Q: The target is a protein adenylyltransferase from Actinomycetota, possibly just one domain: MTTAIGAATVAAWAVAAQRLEGWEPDDEEIAALSSLAGGAISVGDYLAGCRRRYVDDVPRRTPVLARRRPYLIRGTDVLDNNLDISSMQVLARAEHAVVAGRTVRLLTQPVAVRSVGDVHRALFADVYSWAGEPRTIDISKRGTRFAAVHEIAAGMARTDRDVTEALACADGYSPTALGHRLARIYADYNAIHPFREGNGRAGTMLLQLIAMRGGRWLALDRLTGGEWLAASRASIAGTTVVGPDAEPLRALLEPLIVG

The starting design is a 93-residue minibinder: MSELEKLLSFDPEELAKDPEGLALLKEWEPSFDSHVEEMKDLAKEAEEFVGPLNEELYVDFVYELRGVSQGAGIDEEVAEVIIEKAVKEIRGE

This is the structural model for those sequences.
């Protein structure tokens, strides 16, 4: 590849990936990510900083039902996590910051991608013990229903095969062909939505890793969360017998391809 | 904006009182009424576990109902309307 990826570009991408999910980092959070991207601190030092910064700010709730719920801290609607956080607002901030750091790590030291589960695990294992594992409950979000639990294994297998093929062909794609391919992969993957959380970030990281294998870059920082959400919903709403409609996603992705 | 998205932008308390809005939600979530009944049964379970639900415990109960709805795969915004309806029926309006 003829273009080196600079620290500022890596940090901007990591921020953009979390901004698609609603993160609005402050100057200190951005500075910490920039230091990580530039090599001034290790990922271990970055994560230690996150654990010091993000602490609970609300009292714990009293359980009023005897039974446990999958994924949740007992008595709450908050995801159980490895950060010892029971506040939904604090967890959201911590999760974004931790995952942003792991994003920088993957962009600067990419690993061999064999599955979408591996990407999800690399991003989320510091936060969730179930990172990389398919969900065991049905989910829906803002009027979108995702695959039933029993469909997930087959859907993930299809995603992994498509990714393997795309990686093998990565050097041969024109920008137009890459845009079509990435849109098809994301559309099919997102209709499955195989994880309890982090589906969007695992998906966009996967697309970036495919692009980078071919010497390309997705300028994700040019994309707004609103545009991406609307295209993602339109893709699923446009589902036919051949699958979700990839065109709304392609229209956004193709212009982002650089290199 | 879809009719469902527009509907879900309204205050759940107001939507729970709107017969036309509820009819549209029930088309999208056919199990709406059974979810309401399940939440009413959970109030009985809660009372067996912690005793009568005072105002403070009702706050905690509502958080647990949100968790239950997440486990059932119910859309978060639809779940708020279901919870509002169930709580009103539990408390006798």
């Amino acid at each position: 590849m003829t273009t080196a990826i600079g620290a500022a570009t890596v940090a901007a991408w990591a921020v953009a990936a979390q901004r698609l999910e609603g993160w609005e980092p402050d100057d200190e959070e951005i500075a910490a990510l920039s230091s990580l991207a530039g090599g001034a601190i290790s990922v271990g030092d970055y994560l230690a900083g996150c654990r010091r910064r993000y602490v609970d700010d609300v009292p714990r709730r009293t359980p009023v039902l005897a039974r446990r719920r999958p994924y949740l801290i007992r008595g709450t609607d908050v995801l159980d996590n490895n950060l010892d956080i029971s506040s939904m607002q604090v967890l959201a901030r911590a999760e974004h910051a931790v995952v942003a750091g792991r994003t920088v790590r993957l962009l600067t030291q990419p690993v061999a991608v064999r599955s979408v589960g591996d990407v999800h695990r690399a991003l989320f294992a510091d936060v969730y013990s179930w990172a990389g594992e398919p969900r065991t409950i049905d989910i829906s979000k803002r009027g979108t229903r995702f695959a039933a639990v029993h469909e997930i294994a087959a859907g993930m297998a299809r995603t992994d095969r498509d990714v393997t093929e795309a990686l093998a062909c990565a050097d041969g794609y024109s920008p137009t062909a890459l845009g079509h391919r990435l849109a098809r992969i994301y559309a099919d993957y997102n209709a499955i939505h195989p994880f309890r959380e982090g589906n969007g970030r695992a998906g966009t990281m996967l697309l970036q890793l495919i692009a980078m294998r071919g010497g390309r870059w997705l300028a994700l920082d040019r994309l707004t969360g609103g545009e991406w959400l609307a295209a993602s919903r339109a893709s699923i709403a446009g589902t036919t017998v051949v699958g979700p409609d990839a065109e709304p996603l392609r229209a956004l992705l193709e212009p982002l391809i650089v290199g | 904006m879809s009719e469902l998205e527009k509907l879900l932008s309204f205050d759940p308390e107001e939507l729970a009182k709107d017969p036309e809005g509820l009819a549209l939600l029930k088309e999208w979530e056919p199990s709406f009424d059974s979810h309401v009944e399940e939440m009413k049964d959970l109030a009985k379970e809660a009372e067996e576990f912690v005793g009568p639900l005072n105002e403070e415990l009702y706050v905690d109960f509502v958080y647990e109902l949100r968790g239950v709805s997440q486990g059932a795969g119910i859309d978060e915004e639809v779940a708020e309307v279901i919870i509002e309806k169930a709580v009103k029926e539990i408390r006798g309006e």

How does it sit?

A: The structures here are predicted, and the binding outcomes are computed from them rather than measured. The binder mostly grips target loops. Its helices 4 and 5 surround the target's hydrophobic V64 and L65, with helix 5 also reaching the charged R61 and D77. The binder's next loop hydrogen bonds to the target's S140, R142 and G143, while binder W28 and E29 meet target R145.

Q: What does the swap E27A do to the binder? E27, in helix 3, has no steady target contact.

A: The calculation is indifferent, so the parent sequence stays. Alanine makes no steady contact either, which probably explains it.

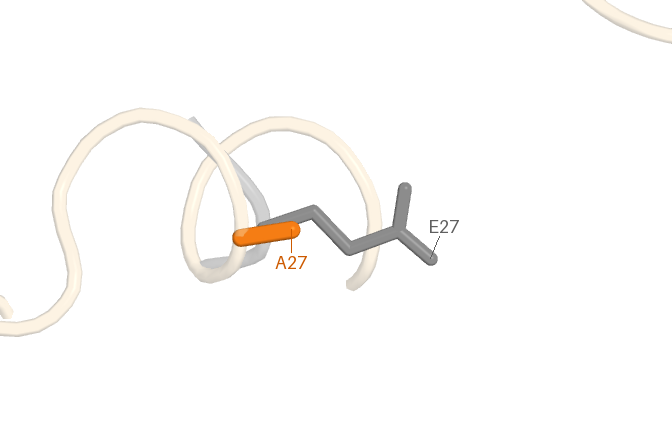
E27A, with no target residue near enough to draw; close-ups show old side chains in gray, new ones in orange and target residues in blue. Each close-up shows one of several predicted models, with close polar atoms joined by dashes; only those that persist from model to model count as bonds in the text.

Q: What about E14A/F49Y? E14, in helix 2, has no steady contact, while F49, in helix 4, rests against target V64, L65 and A66.

A: This mutant is favored by the calculation and becomes the parent sequence. Y49 keeps the aromatic packing, and its hydroxyl allows a hydrogen bond to target R74. That could help, but the swaps come together, so neither can take the credit.

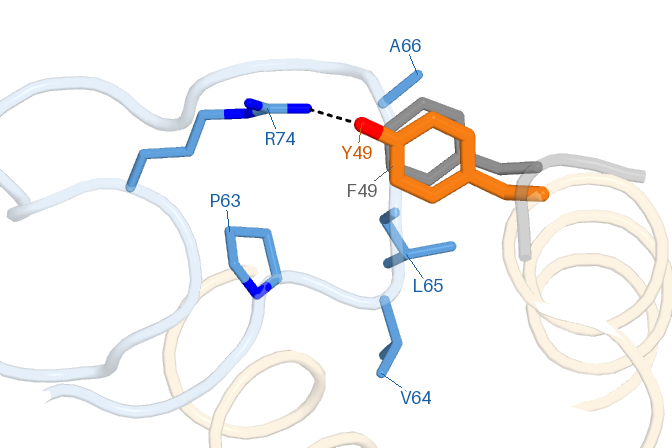
F49Y beside target P63, V64, L65, A66 and R74.

Q: And E45F/L57A? E45, in helix 4, lies against target L65, and L57, in helix 5, grazes target V64.

A: The pair is predicted to destabilize the complex greatly and is dropped. No reliable binding arrangement emerges, so new contacts are unknown. Phenylalanine might crowd the target loop, or alanine might weaken the binder's own packing.

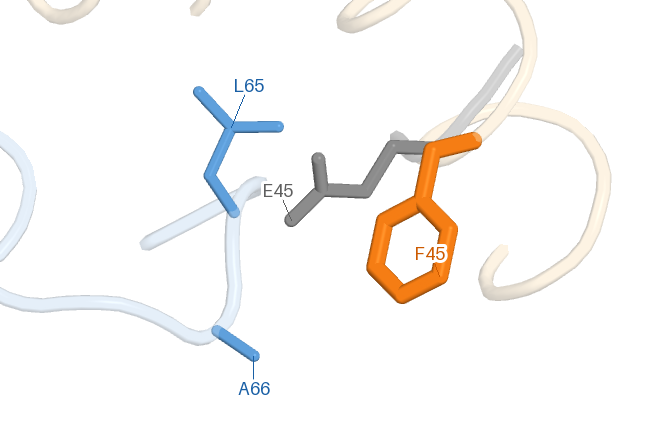
E45F overlaid on the parent's pose, near target L65 and A66.

Q: How does R66K/D75F fare? R66, in helix 5, leans on target D77, and the loop residue D75 hydrogen bonds to the backbone of target R142 and G143.

A: By the model, it is far less likely to bind, and it is set aside. Its placement is uncertain. Phenylalanine cannot replace aspartate's side-chain hydrogen bonds, a plausible cost, though the lysine may contribute too.

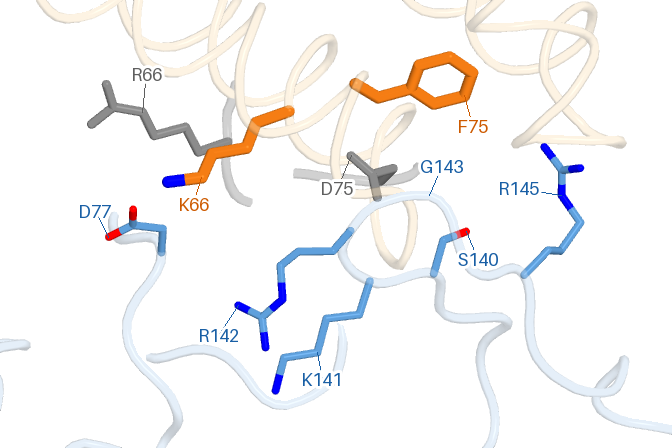
D75F and R66K overlaid on the parent's pose, with target D77, S140 to G143, and R145.

Q: What does F61Y do? Binder F61, in helix 5, presses against target V64.

A: The calculation disfavors it, so phenylalanine stays. Y61 still touches V64, and binder E77 gains a salt bridge with target R142, so the contacts don't explain the decline. Perhaps the hydroxyl is poorly accommodated in greasy surroundings.

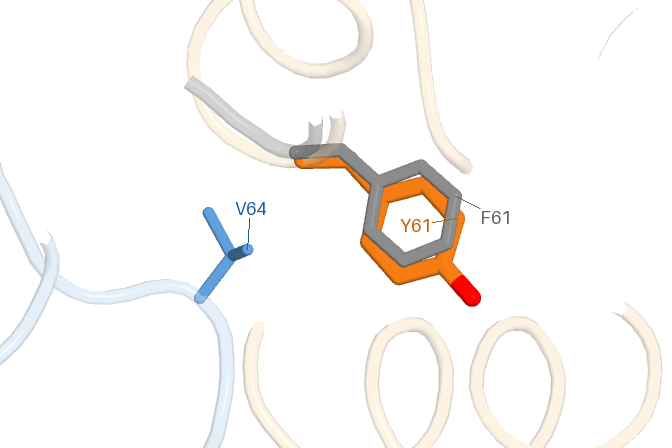
F61Y next to target V64.

Q: Take E27A/D60N. E27 has no steady contact, and D60, in helix 5, forms a salt bridge with target R61.

A: These swaps are predicted to stabilize the complex, and both enter the parent sequence. N60 trades the salt bridge for packing against R61 and a hydrogen bond to the backbone of target T62, while binder L57 settles against target V64. Since E27A alone changed nothing earlier, D60N is the likelier cause. Its amide, unlike a carboxylate, can donate a hydrogen bond as well as accept one.

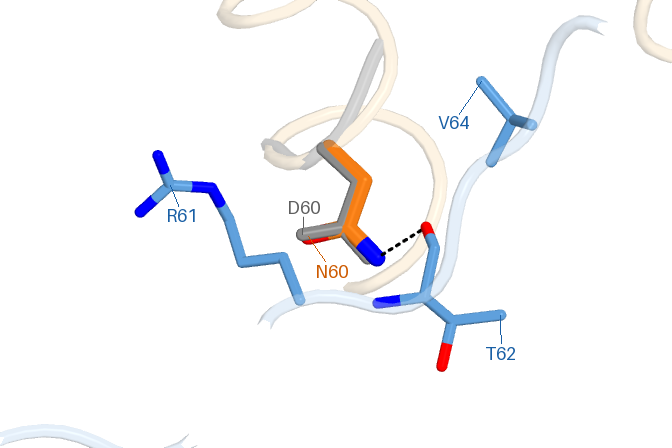
D60N with target R61, T62 and V64.

Q: What happens with L57W/D75S? L57 now packs against target V64, and D75 holds the backbone of target R142 and G143.

A: The mutant is strongly disfavored by the calculation and is discarded. The model cannot place it with confidence. Tryptophan may be too bulky beside V64, or serine too short to replace aspartate's bonds.

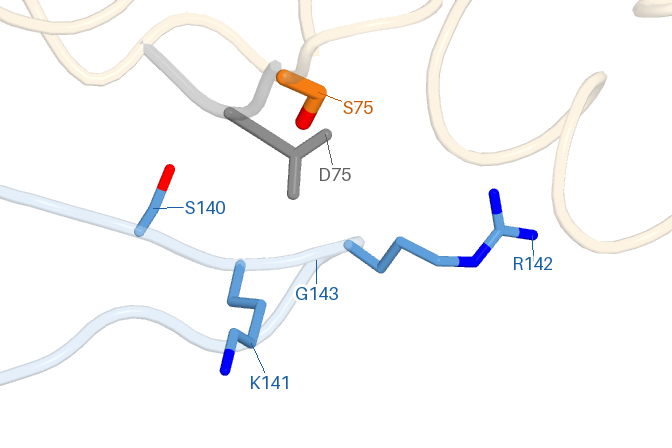
D75S near target S140, K141, R142 and G143.

Q: And F61Y/V68P? Both sit in helix 5, F61 against target V64 and V68 against target R69.

A: A large destabilization is predicted, with no dependable pose, so the parent sequence stands. F61Y was already unfavorable alone, and proline, which lacks a backbone NH, probably adds to the damage by distorting the helix.

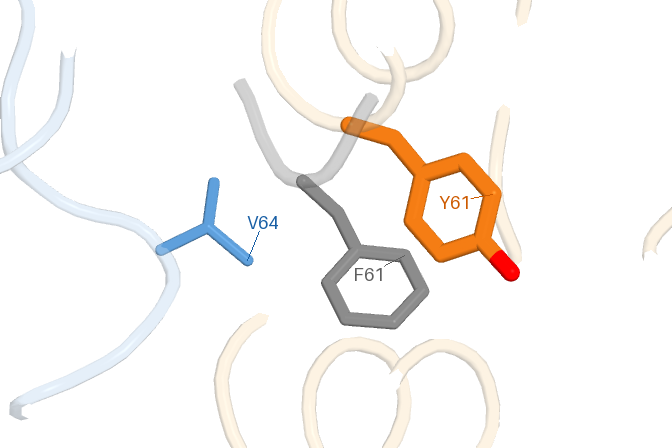
F61Y beside target V64.

Q: What about G73V? G73, in the loop after helix 5, hydrogen bonds through its backbone to target S140.

A: Binding becomes much less likely, by the model, and glycine stays. No trustworthy pose results. Glycine fits tight spaces and adopts backbone angles that branched valine resists, and either property could matter at this turn.

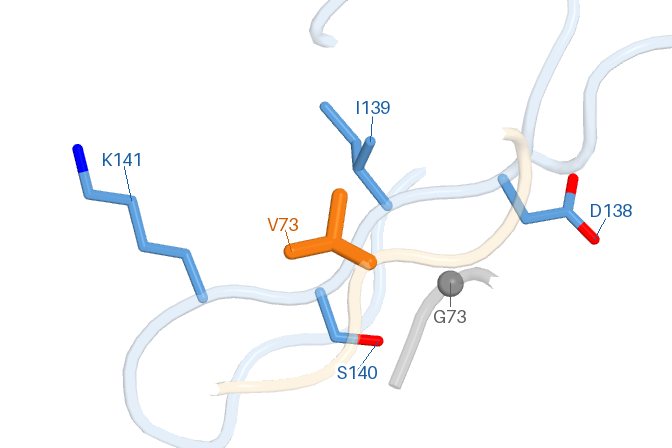
G73V overlaid on the parent's pose, beside target D138, I139, S140 and K141.

Q: How about Y63H? Y63, in helix 5, lies against target R61 and D77.

A: The calculation favors this swap, which joins the parent sequence. H63 keeps that packing and hydrogen bonds to both residues. Its compact ring can donate at one nitrogen and accept at the other, which seems well suited to bridging an aspartate and an arginine.

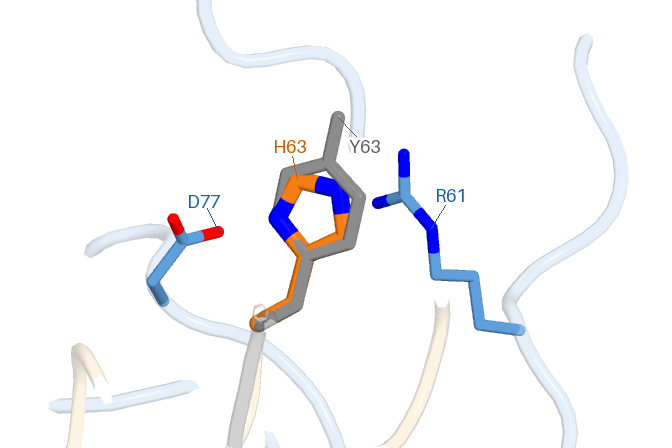
Y63H with target R61 and D77.

Q: What does N60E do? N60 touches target R61 and hydrogen bonds to the backbone of target T62.

A: It is predicted to destabilize the complex sharply and is not kept. E60 still touches R61, but the T62 bond disappears, and binder A46 and L57 lose their hold on target V64. The longer, charged side chain may shift the fit around that loop.

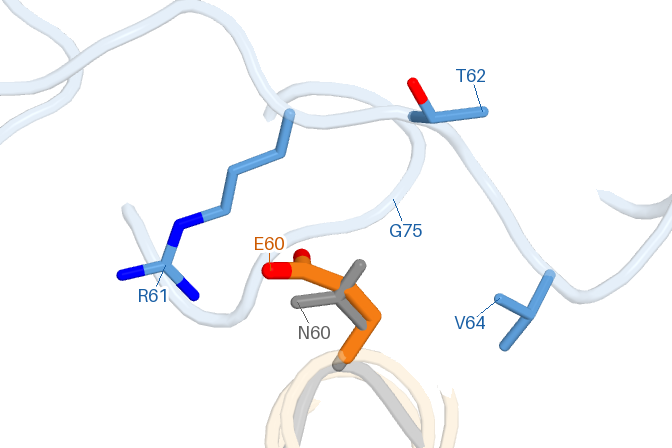
N60E among target R61, T62, V64 and G75.

Q: Consider N60D/H63Y, which restores the starting residues. N60 bonds to the backbone of target T62, and H63 to target R61 and D77.

A: The model finds this mutant far less likely to bind, so neither swap is carried forward. D60 regains its salt bridge with R61 but merely touches T62, and Y63 bonds to R61 but not D77. Binder L57 leaves target V64, while binder E77 pairs with target R142. The added salt bridges apparently cannot make up for the lost hydrogen bonds and packing.

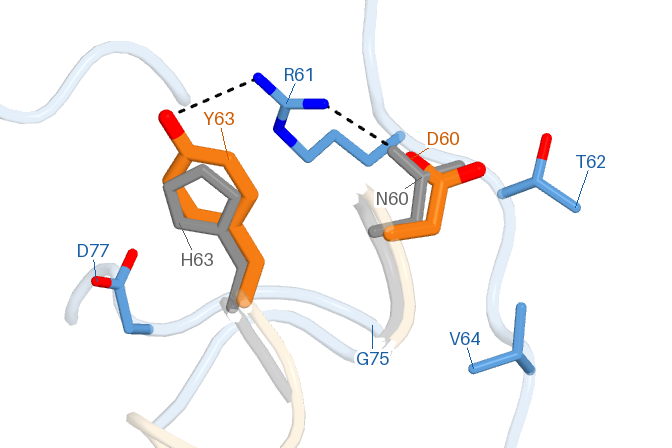
H63Y and N60D with target R61, T62, V64, G75 and D77.

Q: And E45W/H63K? E45 only brushes target L65, while H63 bridges target R61 and D77.

A: The calculation heavily disfavors the pair and finds no convincing pose, leaving the parent sequence unchanged. Lysine cannot accept a hydrogen bond from R61 and may repel it. Tryptophan may also be too large at position 45.

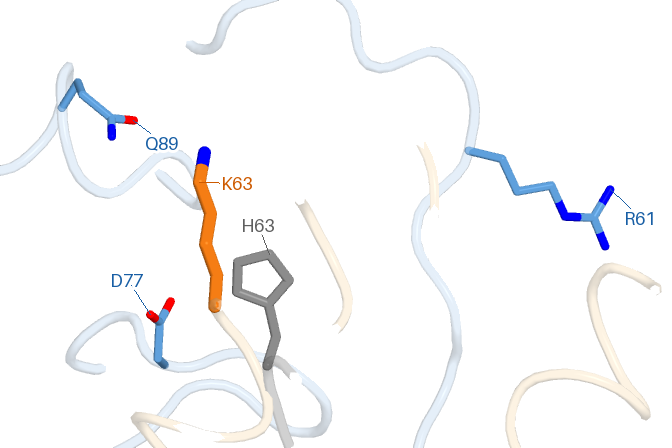
H63K near target R61, D77 and Q89.

Q: What about G71D/I74V? G71, in helix 5, skims target I137, and the loop residue I74 has no steady contact.

A: A major destabilization is predicted, and both swaps are dropped. D71 meets target R69 and P70, and V74 grazes target S140. Binder E64 gains contact with target P63 and a salt bridge with R69, but binder V68 loses R69, and H63 stops packing against target D77. Adding a side chain at 71 may push helix 5 out of position.

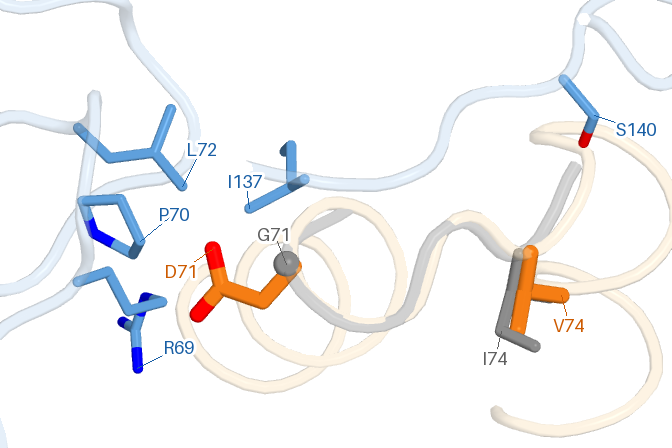
G71D and I74V with target R69, P70, L72, I137 and S140.

Q: How does Y49F/I74V fare? Y49 rests on target V64, L65 and A66 and bonds to target R74; I74 has no steady contact.

A: It is about as likely to bind as before, by the model, so the parent sequence remains. F49 keeps the packing without the R74 bond, and V74 grazes target S140. Binder N60 gains a hydrogen bond to target R61, while binder Q70 leaves target L72. Unless these effects cancel, the tyrosine hydroxyl matters little here, and G71D was probably the trouble in the previous mutant.

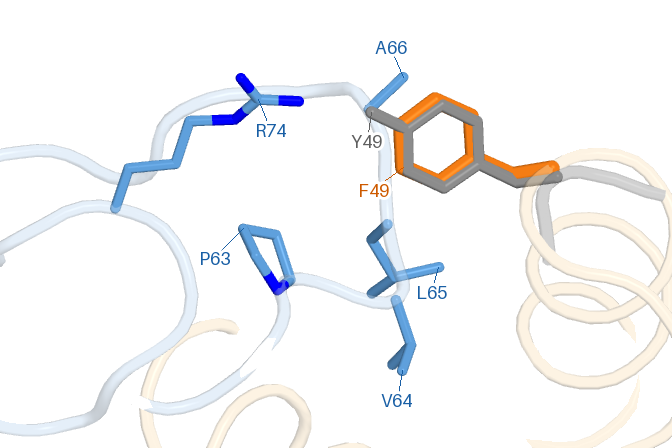
Y49F beside target P63, V64, L65, A66 and R74.

Q: And L24I? L24, in helix 3, has no steady target contact.

A: Predicted stability is essentially unchanged, and leucine stays. Isoleucine is similarly hydrophobic and also makes no steady contact, so the interface probably feels little difference.

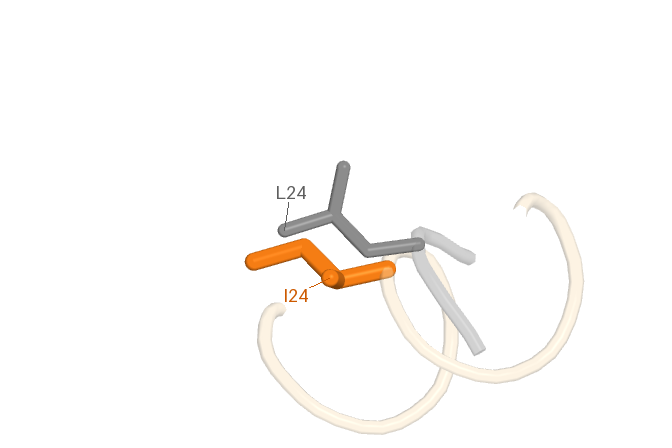
L24I, with no target residue near enough to draw.

Q: Which design comes out best?

A: The one carrying E14A/E27A/F49Y/D60N/Y63H, which has a confidently predicted interface and is far more likely to bind than the start, by the model: MSELEKLLSFDPEALAKDPEGLALLKAWEPSFDSHVEEMKDLAKEAEEYVGPLNEELYVNFVHELRGVSQGAGIDEEVAEVIIEKAVKEIRGE

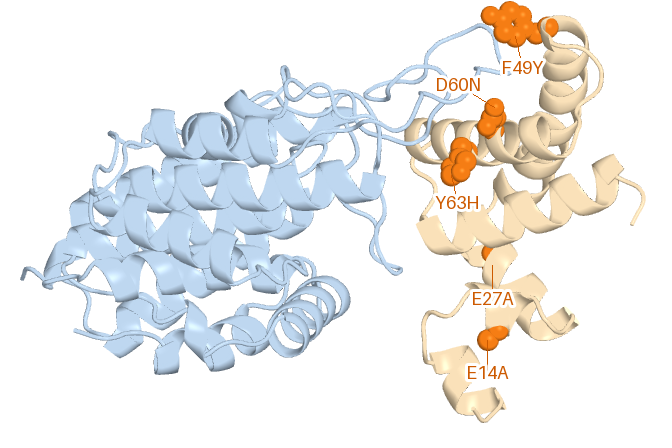
The whole final complex, with the target pale blue, the binder pale orange and side chains that differ from the start as orange spheres.

Q: What does this target want from a binder?

A: The predictions favor a hydrophobic cradle for target V64 and L65, built from binder L42, A46, V50, L57, F61 and an aromatic ring at 49, with binder E64 bonding to the backbone there. Alongside, they favor compact polar side chains: asparagine at 60 for the backbone of target T62, and histidine at 63 for target R61 and D77. Binder G73 and D75 hold the target loop from S140 to G143, and W28 and E29, never varied, hold target R145.

The predictions disfavor acids at 60, despite the neighboring arginine, as well as tyrosine at 61 and valine at 73. Large aromatics at 45, resizing L57, replacing D75, lysine at 63, proline at 68 and aspartate at 71 also look risky, though each appears only alongside another swap.